# Mutating a minibinder against a Coemansia methyltransferase

The starting design was a helical minibinder of 63 residues, modelled against methylated-DNA--protein-cysteine methyltransferase from Coemansia.

Target sequence: MTKITTTAKTSRHFSGTPRSAAHSRLYAKAVRPATIDDDVETTKHYPESLQERKLFASPRTHRPVTGFQYRVYDVCRQIPLGHYSTYKAIADHLGSGPRVVGNALSKNPFCPLPIPCHRVLTSDRYIGGFSGDTNSKIFFKKAKLEKEGLAFDDSGFLCESMQQSRFFGEFK

Starting binder sequence: QKLSEDDLEFIMESIIEDVEKRKGGKKVTLEEFLEEAKEYGYSESDPNYQELKKLFLKYLAAQ

Co-folded model of the target and the binder:
């Protein structure tokens, strides 16, 4: 029988989080953009040293990137091509919470490379937001992940066959 | 566990931004801030809730 009672009890062999009905409803309401451009993705300069980080101002926010943001980005960049992680996995590694990790990733000025925030999904393997948007921009995130070899179903969840094999959680 | 001051400042700013976006840019009240903090997972008994409240009150006084 399945182990379905709480977030820790699921019907899945892999101890995965059960699908959220709210995520299914959110995806059903999302408005797909008319086109998804075939963007040339360039790797952005990522400040490595504390000195560089103190001098860098995000072109998105016109403010310095905070120490917390850099801790999140340093973890996020470890997620390899063709793999994914979750907001919860990053949060657990940092001793933080998944929502604040999501907020840091939504402000990522080094997206998509070298800081691949598009590779971060929700715990139930729902696609999640992209660039602070949970509506039309999720389809740009989906397209990026599909080019990297991940597949999603019609409800915005990572295909079952990939949930264990493509997961990355061994952060340094 | 108690979050660092740097983390708490980022969280406070994130909460303010989320509420402001929802309100079309209008100023955030203490009640709205604290309700959003609970949505972030900081219960009223969490020491971080009290620290976030303190930081937000300083933010309001500086406006």
């Amino acid at each position: 029988m399945t182990k379905i009672t709480t977030t820790a009890k699921t019907s899945r062999h892999f101890s995965g989080t059960p699908r959220s009905a709210a995520h299914s409803r959110l995806y059903a309401k999302a408005v797909r953009p008319a086109t998804i451009d075939d963007d040339v993705e360039t790797t952005k300069h990522y400040p490595e040293s504390l000195q560089e980080r103190k001098l860098f101002a995000s072109p998105r926010t016109h403010r310095p990137v905070t120490g917390f943001q850099y801790r999140v980005y340093d973890v996020c960049r470890q997620i390899p091509l063709g793999h994914y992680s979750t907001y919860k996995a990053i949060a657990d590694h940092l001793g933080s919470g998944p929502r604040v990790v999501g907020n840091a990733l939504s402000k990522n000025p080094f997206c998509p490379l070298p800081i691949p925030c598009h590779r971060v999904l929700t715990s139930d393997r729902y696609i999640g937001g992209f660039s602070g948007d949970t509506n039309s921009k999720i389809f740009f995130k989906k397209a990026k992940l599909e080019k990297e070899g991940l597949a999603f179903d019609d409800s915005g969840f990572l295909c079952e066959s990939m949930q264990q094999s493509r997961f990355f959680g061994e952060f340094k | 566990q108690k979050l660092s001051e740097d983390d708490l400042e980022f969280i406070m700013e994130s909460i303010i931004e989320d509420v402001e976006k929802r309100k079309g840019g209008k100023k955030v009240t203490l009640e709205e801030f604290l309700e959003e903090a609970k949505e972030y997972g900081y219960s009223e008994s969490d020491p971080n809730y009290q620290e976030l409240k303190k930081l937000f009150l300083k933010y309001l006084a500086a406006q």

The binder's first helix supplied most of the interface. At its centre, F10 lay against target F68, Q69, V100, N103 and A104, while binder I11 and S14 rested on target V100 and N103, respectively. Acidic binder residues formed salt bridges around this patch: D6 and D7 with target R71, E13 with R63, E17 with K107, and D18 with R99. From the second helix, E36 also paired with target R99, and Y40 leaned on that arginine while hydrogen bonding to target N103.

All structures and binding effects here came from computational prediction, and none was measured. Each design added one mutation to the template, meaning the best binder up to that point, and was compared with it.

## Design 1: E13->Q

Binder E13, on the first helix, formed a salt bridge with target R63. Replacing it with glutamine was predicted to be harmless, and the template stayed unchanged. The neutral side chain only grazed R63, which suggests that this charge pair contributed little.

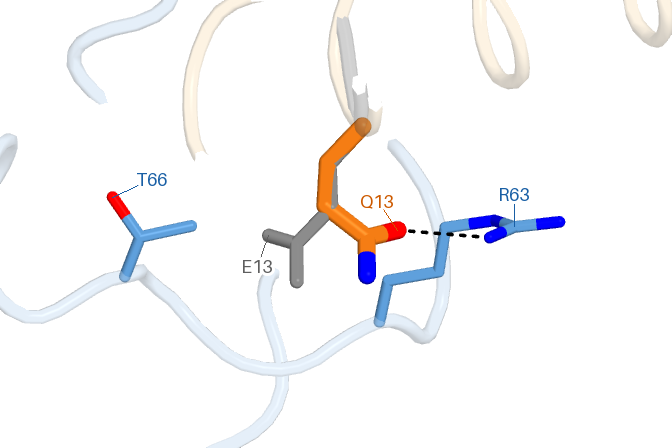
E13->Q beside target R63 and T66, with the old binder overlaid on the new pose, the old side chain in gray, the new one in orange and target residues in blue. The close-ups each come from a single predicted structure, whose polar contacts are dashed; the text counts only contacts that most of the models share.

## Design 2: D7->W

Binder D7 rested against target F68 and paired with target R71. The tryptophan design scored below the template and was dropped. It could not be placed reliably on the target, so its contacts are unknown. Losing the negative charge and adding a bulky ring are both plausible causes.

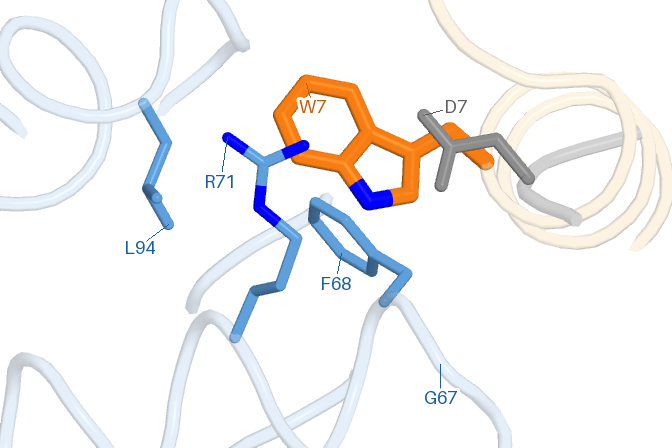
D7->W with target G67, F68, R71 and L94.

## Design 3: K21->R

Binder K21, late in the first helix, had no consistent contact with the target. With arginine there, computed binding was essentially unchanged, and lysine stayed. Arginine found no partner either. Elsewhere, binder D6 lost its links to target R71 and the F68 backbone, while binder D7 picked up a hydrogen bond to that backbone, perhaps compensating.

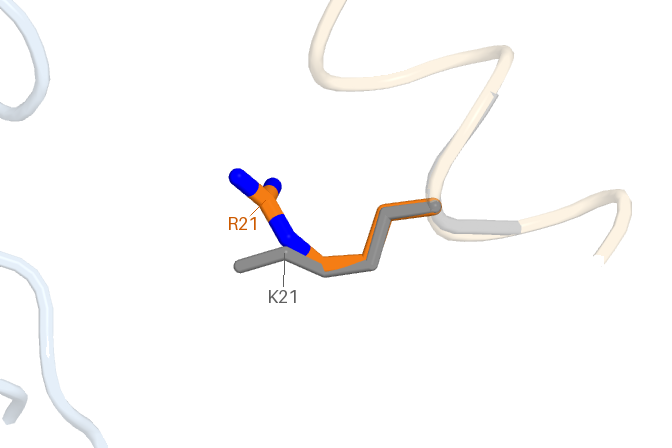
K21->R, with the old binder overlaid on the new pose and no target residue near enough to draw.

## Design 4: I11->A

The branched side chain of binder I11 sat against target V100. Trimming it to alanine was expected to enhance affinity greatly, and this design became the template. A11 hardly reached V100, so the gain came with less contact at this position. Isoleucine may have crowded the interface, and alanine's strong preference for helices may also have helped.

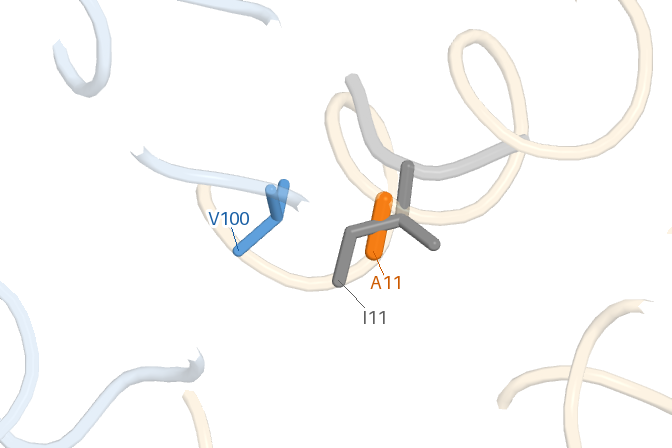
I11->A next to target V100.

## Design 5: Y40->F

In the new template, binder Y40 lay against target R99 and V100. Phenylalanine, which lacks tyrosine's hydroxyl, scored about level with it and was not adopted. The ring kept both contacts, so the hydroxyl appeared dispensable in this template.

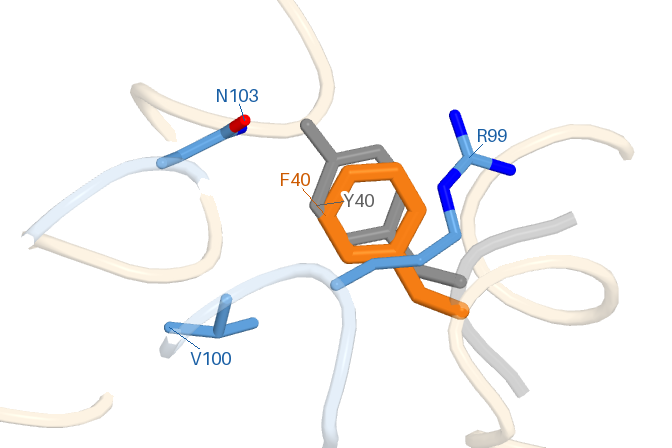
Y40->F with target R99, V100 and N103.

## Design 6: E17->L

Binder E17 formed a salt bridge with target K107. When leucine took its place, computed binding went down sharply, so glutamate was retained. Leucine only brushed K107, and the bridge from binder E13 to target R63 also disappeared. Since design 1 had tolerated losing that second bridge, the missing charge pair with K107 was the likelier cause.

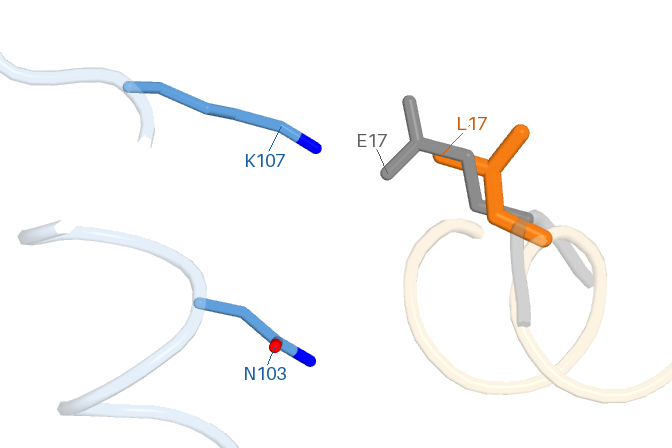
E17->L with target N103 and K107.

## Design 7: Y40->Q

This mutation exchanged the ring of binder Y40, which covered target R99 and V100, for a flexible amide. The predicted effect was strongly negative, and tyrosine stayed. Glutamine still lay against R99, made a backbone hydrogen bond with it and hydrogen bonded to target N103. However, the V100 contact vanished, as did the salt bridges from binder D18 and E36 to R99. A ring may hold that long arginine where the acids can reach it.

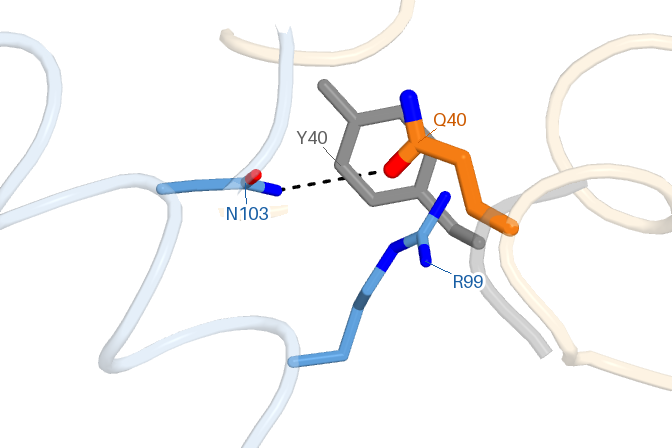
Y40->Q with target R99 and N103, the old binder overlaid on the new pose.

## Design 8: L3->F

Binder L3, in the loop before the first helix, rested on target S96. Phenylalanine there was predicted to be very harmful and was discarded. It still touched S96, but binder D6 lost its hydrogen bond to the target F68 backbone and its salt bridge with target R71. The larger ring may have disturbed how the start of the helix sat.

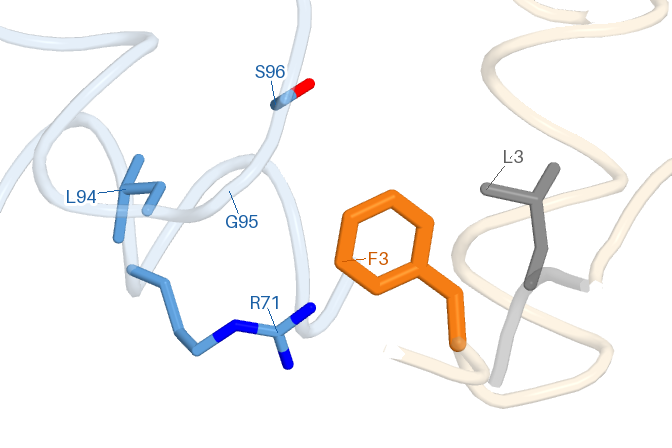
L3->F with target R71, L94, G95 and S96.

## Design 9: F10->Y

Binder F10 sat among target F68, Q69, V100, N103, A104 and, in this template, K107. Adding a hydroxyl to make tyrosine was predicted to be helpful, and the mutation joined A11 in the template. Y10 kept those contacts except K107, reached target T66 and hydrogen bonded to N103. Binder E17 also gained a hydrogen bond to N103. Tyrosine probably suited this partly polar site by preserving aromatic packing while offering a polar partner.

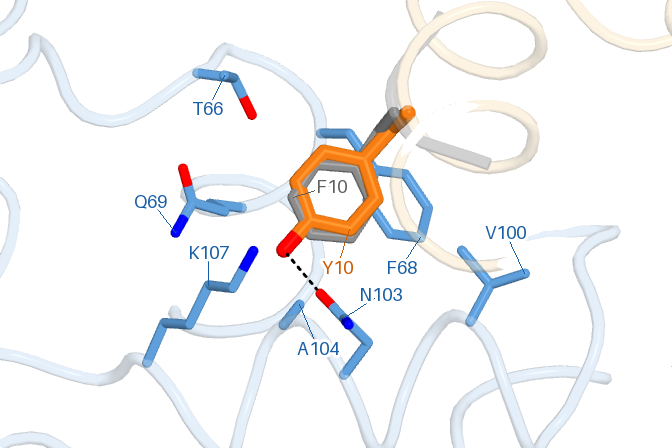
F10->Y among target T66, F68, Q69, V100, N103, A104 and K107.

## Design 10: Y40->F

Binder Y40 still lay against target R99 and V100 when phenylalanine was tried again, now alongside binder Y10. This design scored far below the template and was set aside. The ring kept the same partners, so the contacts did not explain the drop. Comparison with design 5 shows that a mutation's predicted effect can change with the sequence around it.

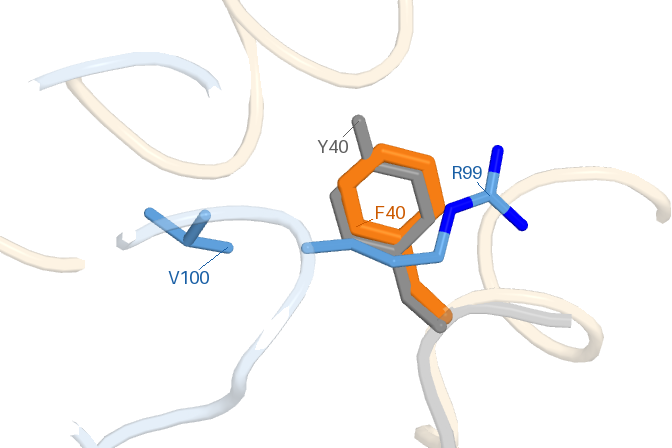
Y40->F with target R99 and V100.

## Design 11: L60->K

Binder L60, on the third helix, made no lasting contact with the target. The predicted effect of lysine was neutral, and the template kept leucine. K60 did not engage the target either, consistent with a position away from the interface.

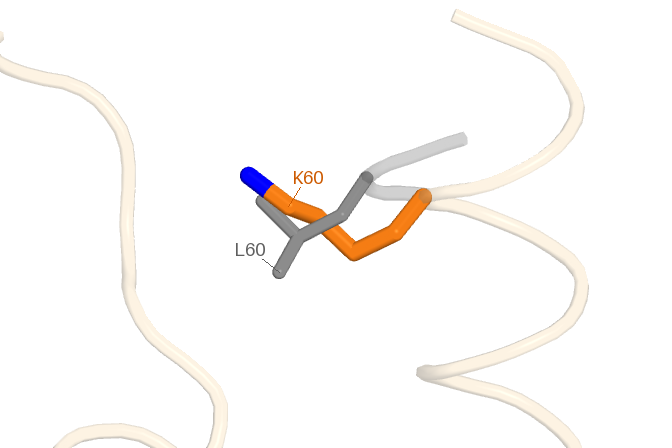
L60->K, with no target residue close enough to show.

## Design 12: D7->S

Binder D7, which touched target F68 and paired with target R71, was shortened to serine. This was expected to reduce affinity and was not carried forward. Serine kept the F68 contact and hydrogen bonded to R71, while binder A11 settled against target V100. A neutral hydrogen bond apparently could not replace the charge pair.

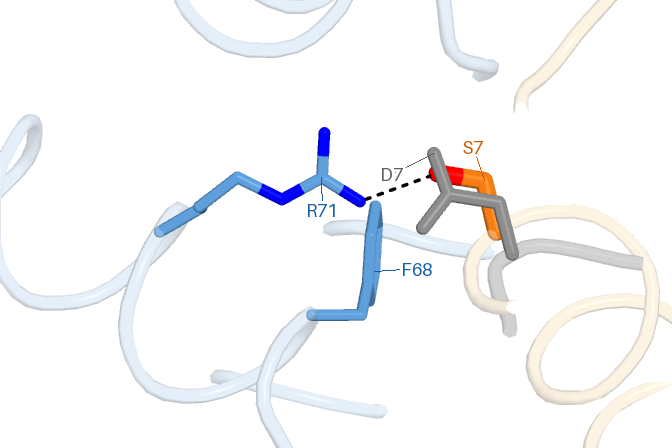
D7->S with target F68 and R71.

## Design 13: Q1->Y

Q1, at the binder's amino terminus, had no regular partner on the target. Computed binding went down with tyrosine there, so glutamine remained. Tyrosine formed no persistent contact either, leaving the loss unexplained.

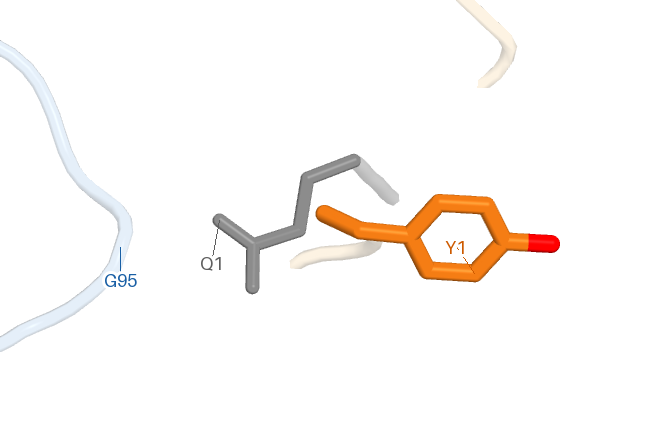
Q1->Y near target G95.

## Design 14: Y10->P

Binder Y10 contacted target T66, F68, Q69, V100, N103 and A104, with a hydrogen bond to N103. Proline was predicted to be severely harmful, and the template stood. No dependable bound arrangement emerged. Proline removes the aromatic ring and lacks the backbone NH used in helical hydrogen bonding, so it probably compromised both packing and helix shape.

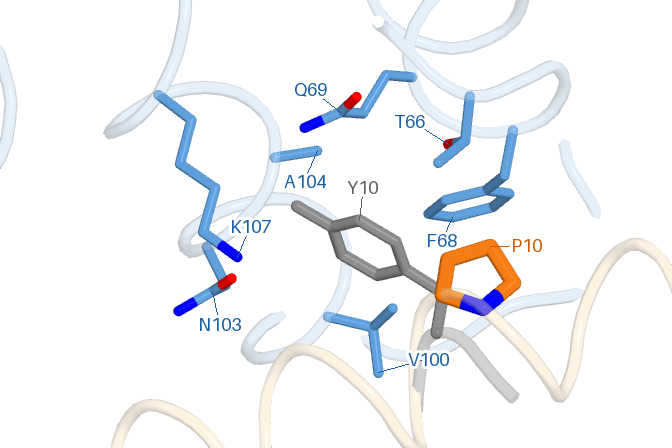
Y10->P among target T66, F68, Q69, V100, N103, A104 and K107.

## Design 15: L3->Q

By this stage, binder L3 only skimmed target G95 and S96. The glutamine design scored above the template and replaced it, carrying Y10 and A11 along. Q3 touched the same residues just as lightly, so no new contact accounted for the gain. A polar side chain may suit this edge of the interface, which would also fit phenylalanine's poor showing in design 8.

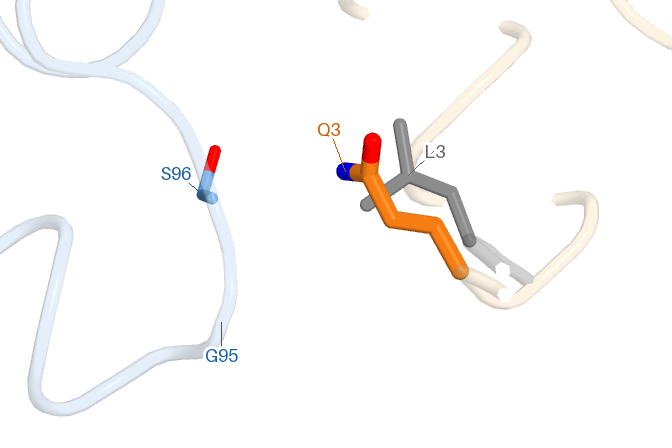
L3->Q with target G95 and S96.

## Design 16: K21->R

Binder K21 still lacked a stable target contact when arginine was tried in the updated template. The swap was again predicted to be harmless and was not kept. R21 remained unengaged, so the choice between these basic residues seemed to matter little.

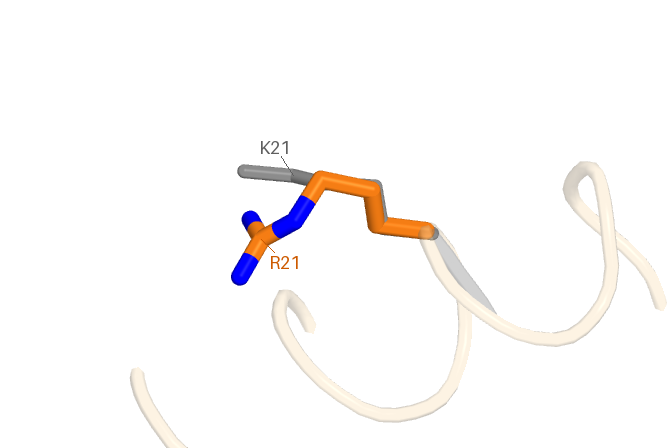
K21->R, with no target residue within drawing distance.

## Design 17: D7->H

Histidine replaced binder D7, the neighbour of target F68 and charge partner of target R71. The predicted effect was negative, and aspartate stayed. The binder shifted, with H7 touching target F68 and S96 and hydrogen bonding to the target G95 backbone. Binder Q3 gained a backbone hydrogen bond with R71, and binder D6 and A11 met target F68 and V100, respectively, but binder Y10 left target T66. The added contacts apparently did not offset losing the salt bridge, much as with serine.

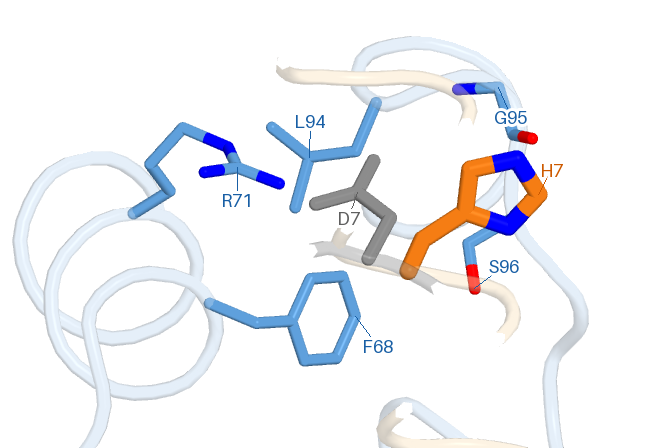
D7->H with target F68, R71, L94, G95 and S96.

## Design 18: Y10->L

Binder Y10, spanning the patch around target F68 and V100 and hydrogen bonding to target N103, was changed to leucine. Computed binding went down steeply, so tyrosine was retained. The binder's placement was too uncertain to assign contacts. Because leucine is hydrophobic and fits helices well, the result suggests that this site needed the size and flat shape of an aromatic ring.

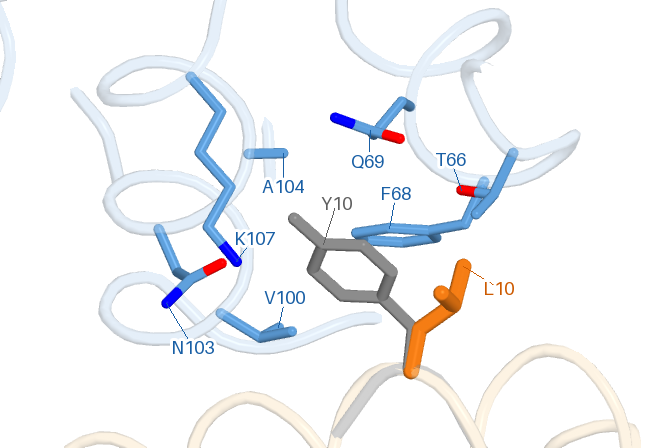
Y10->L overlaid on the earlier design's pose, with target T66, F68, Q69, V100, N103, A104 and K107.

## Design 19: E17->Q

Binder E17 hydrogen bonded to target N103 and formed a salt bridge with target K107. Glutamine was expected to reduce affinity substantially and was not adopted. It hydrogen bonded to both residues, preserving the partners and roughly the shape of glutamate without its charge. Together with design 6, this pointed to the negative charge as the important feature.

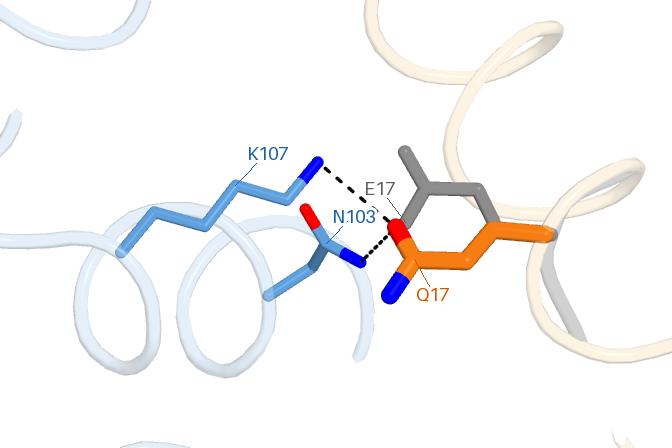
E17->Q with target N103 and K107.

## The final design

Design 15 was the best overall, combining L3->Q, F10->Y and I11->A. It scored far above the starting design, and its interface was predicted with confidence.

Final binder sequence: QKQSEDDLEYAMESIIEDVEKRKGGKKVTLEEFLEEAKEYGYSESDPNYQELKKLFLKYLAAQ

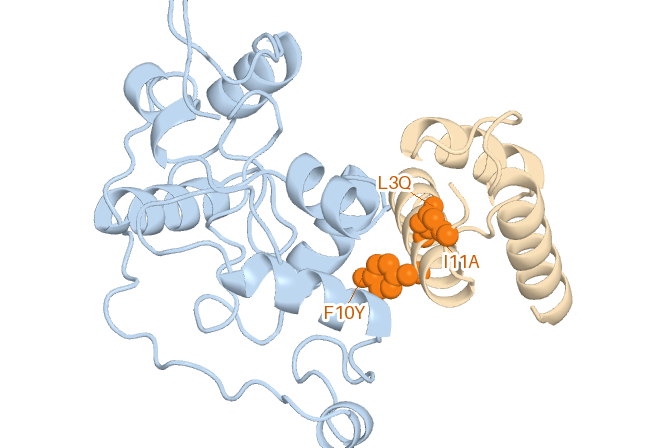
The whole final complex, with the target in pale blue, the binder in pale orange and side chains that differ from the start as orange spheres.

## What this target wants from a binder

The predictions favored an aromatic residue at binder position 10, with tyrosine ahead of phenylalanine, lying against the patch around target F68 and V100 and hydrogen bonding to N103. Beside it, they preferred small alanine to isoleucine at position 11. Binder position 40 did best with a ring against target R99 and V100, and specifically with tyrosine once Y10 was present. In the binder's opening loop, polar glutamine was preferred at position 3.

Around this core, the predictions favored acids at binder positions 7 and 17, facing target R71 and K107. Binder D6, S14, D18 and E36 also contributed contacts in the final model, but were never mutated, so their importance remained untested. Binder positions 13, 21 and 60 tolerated the substitutions tried.

The changes to avoid, by these predictions, were removing the ring at binder position 10 or 40, giving up the charge at 7 or 17 even when hydrogen bonds remained, and placing an aromatic residue at 1 or 3.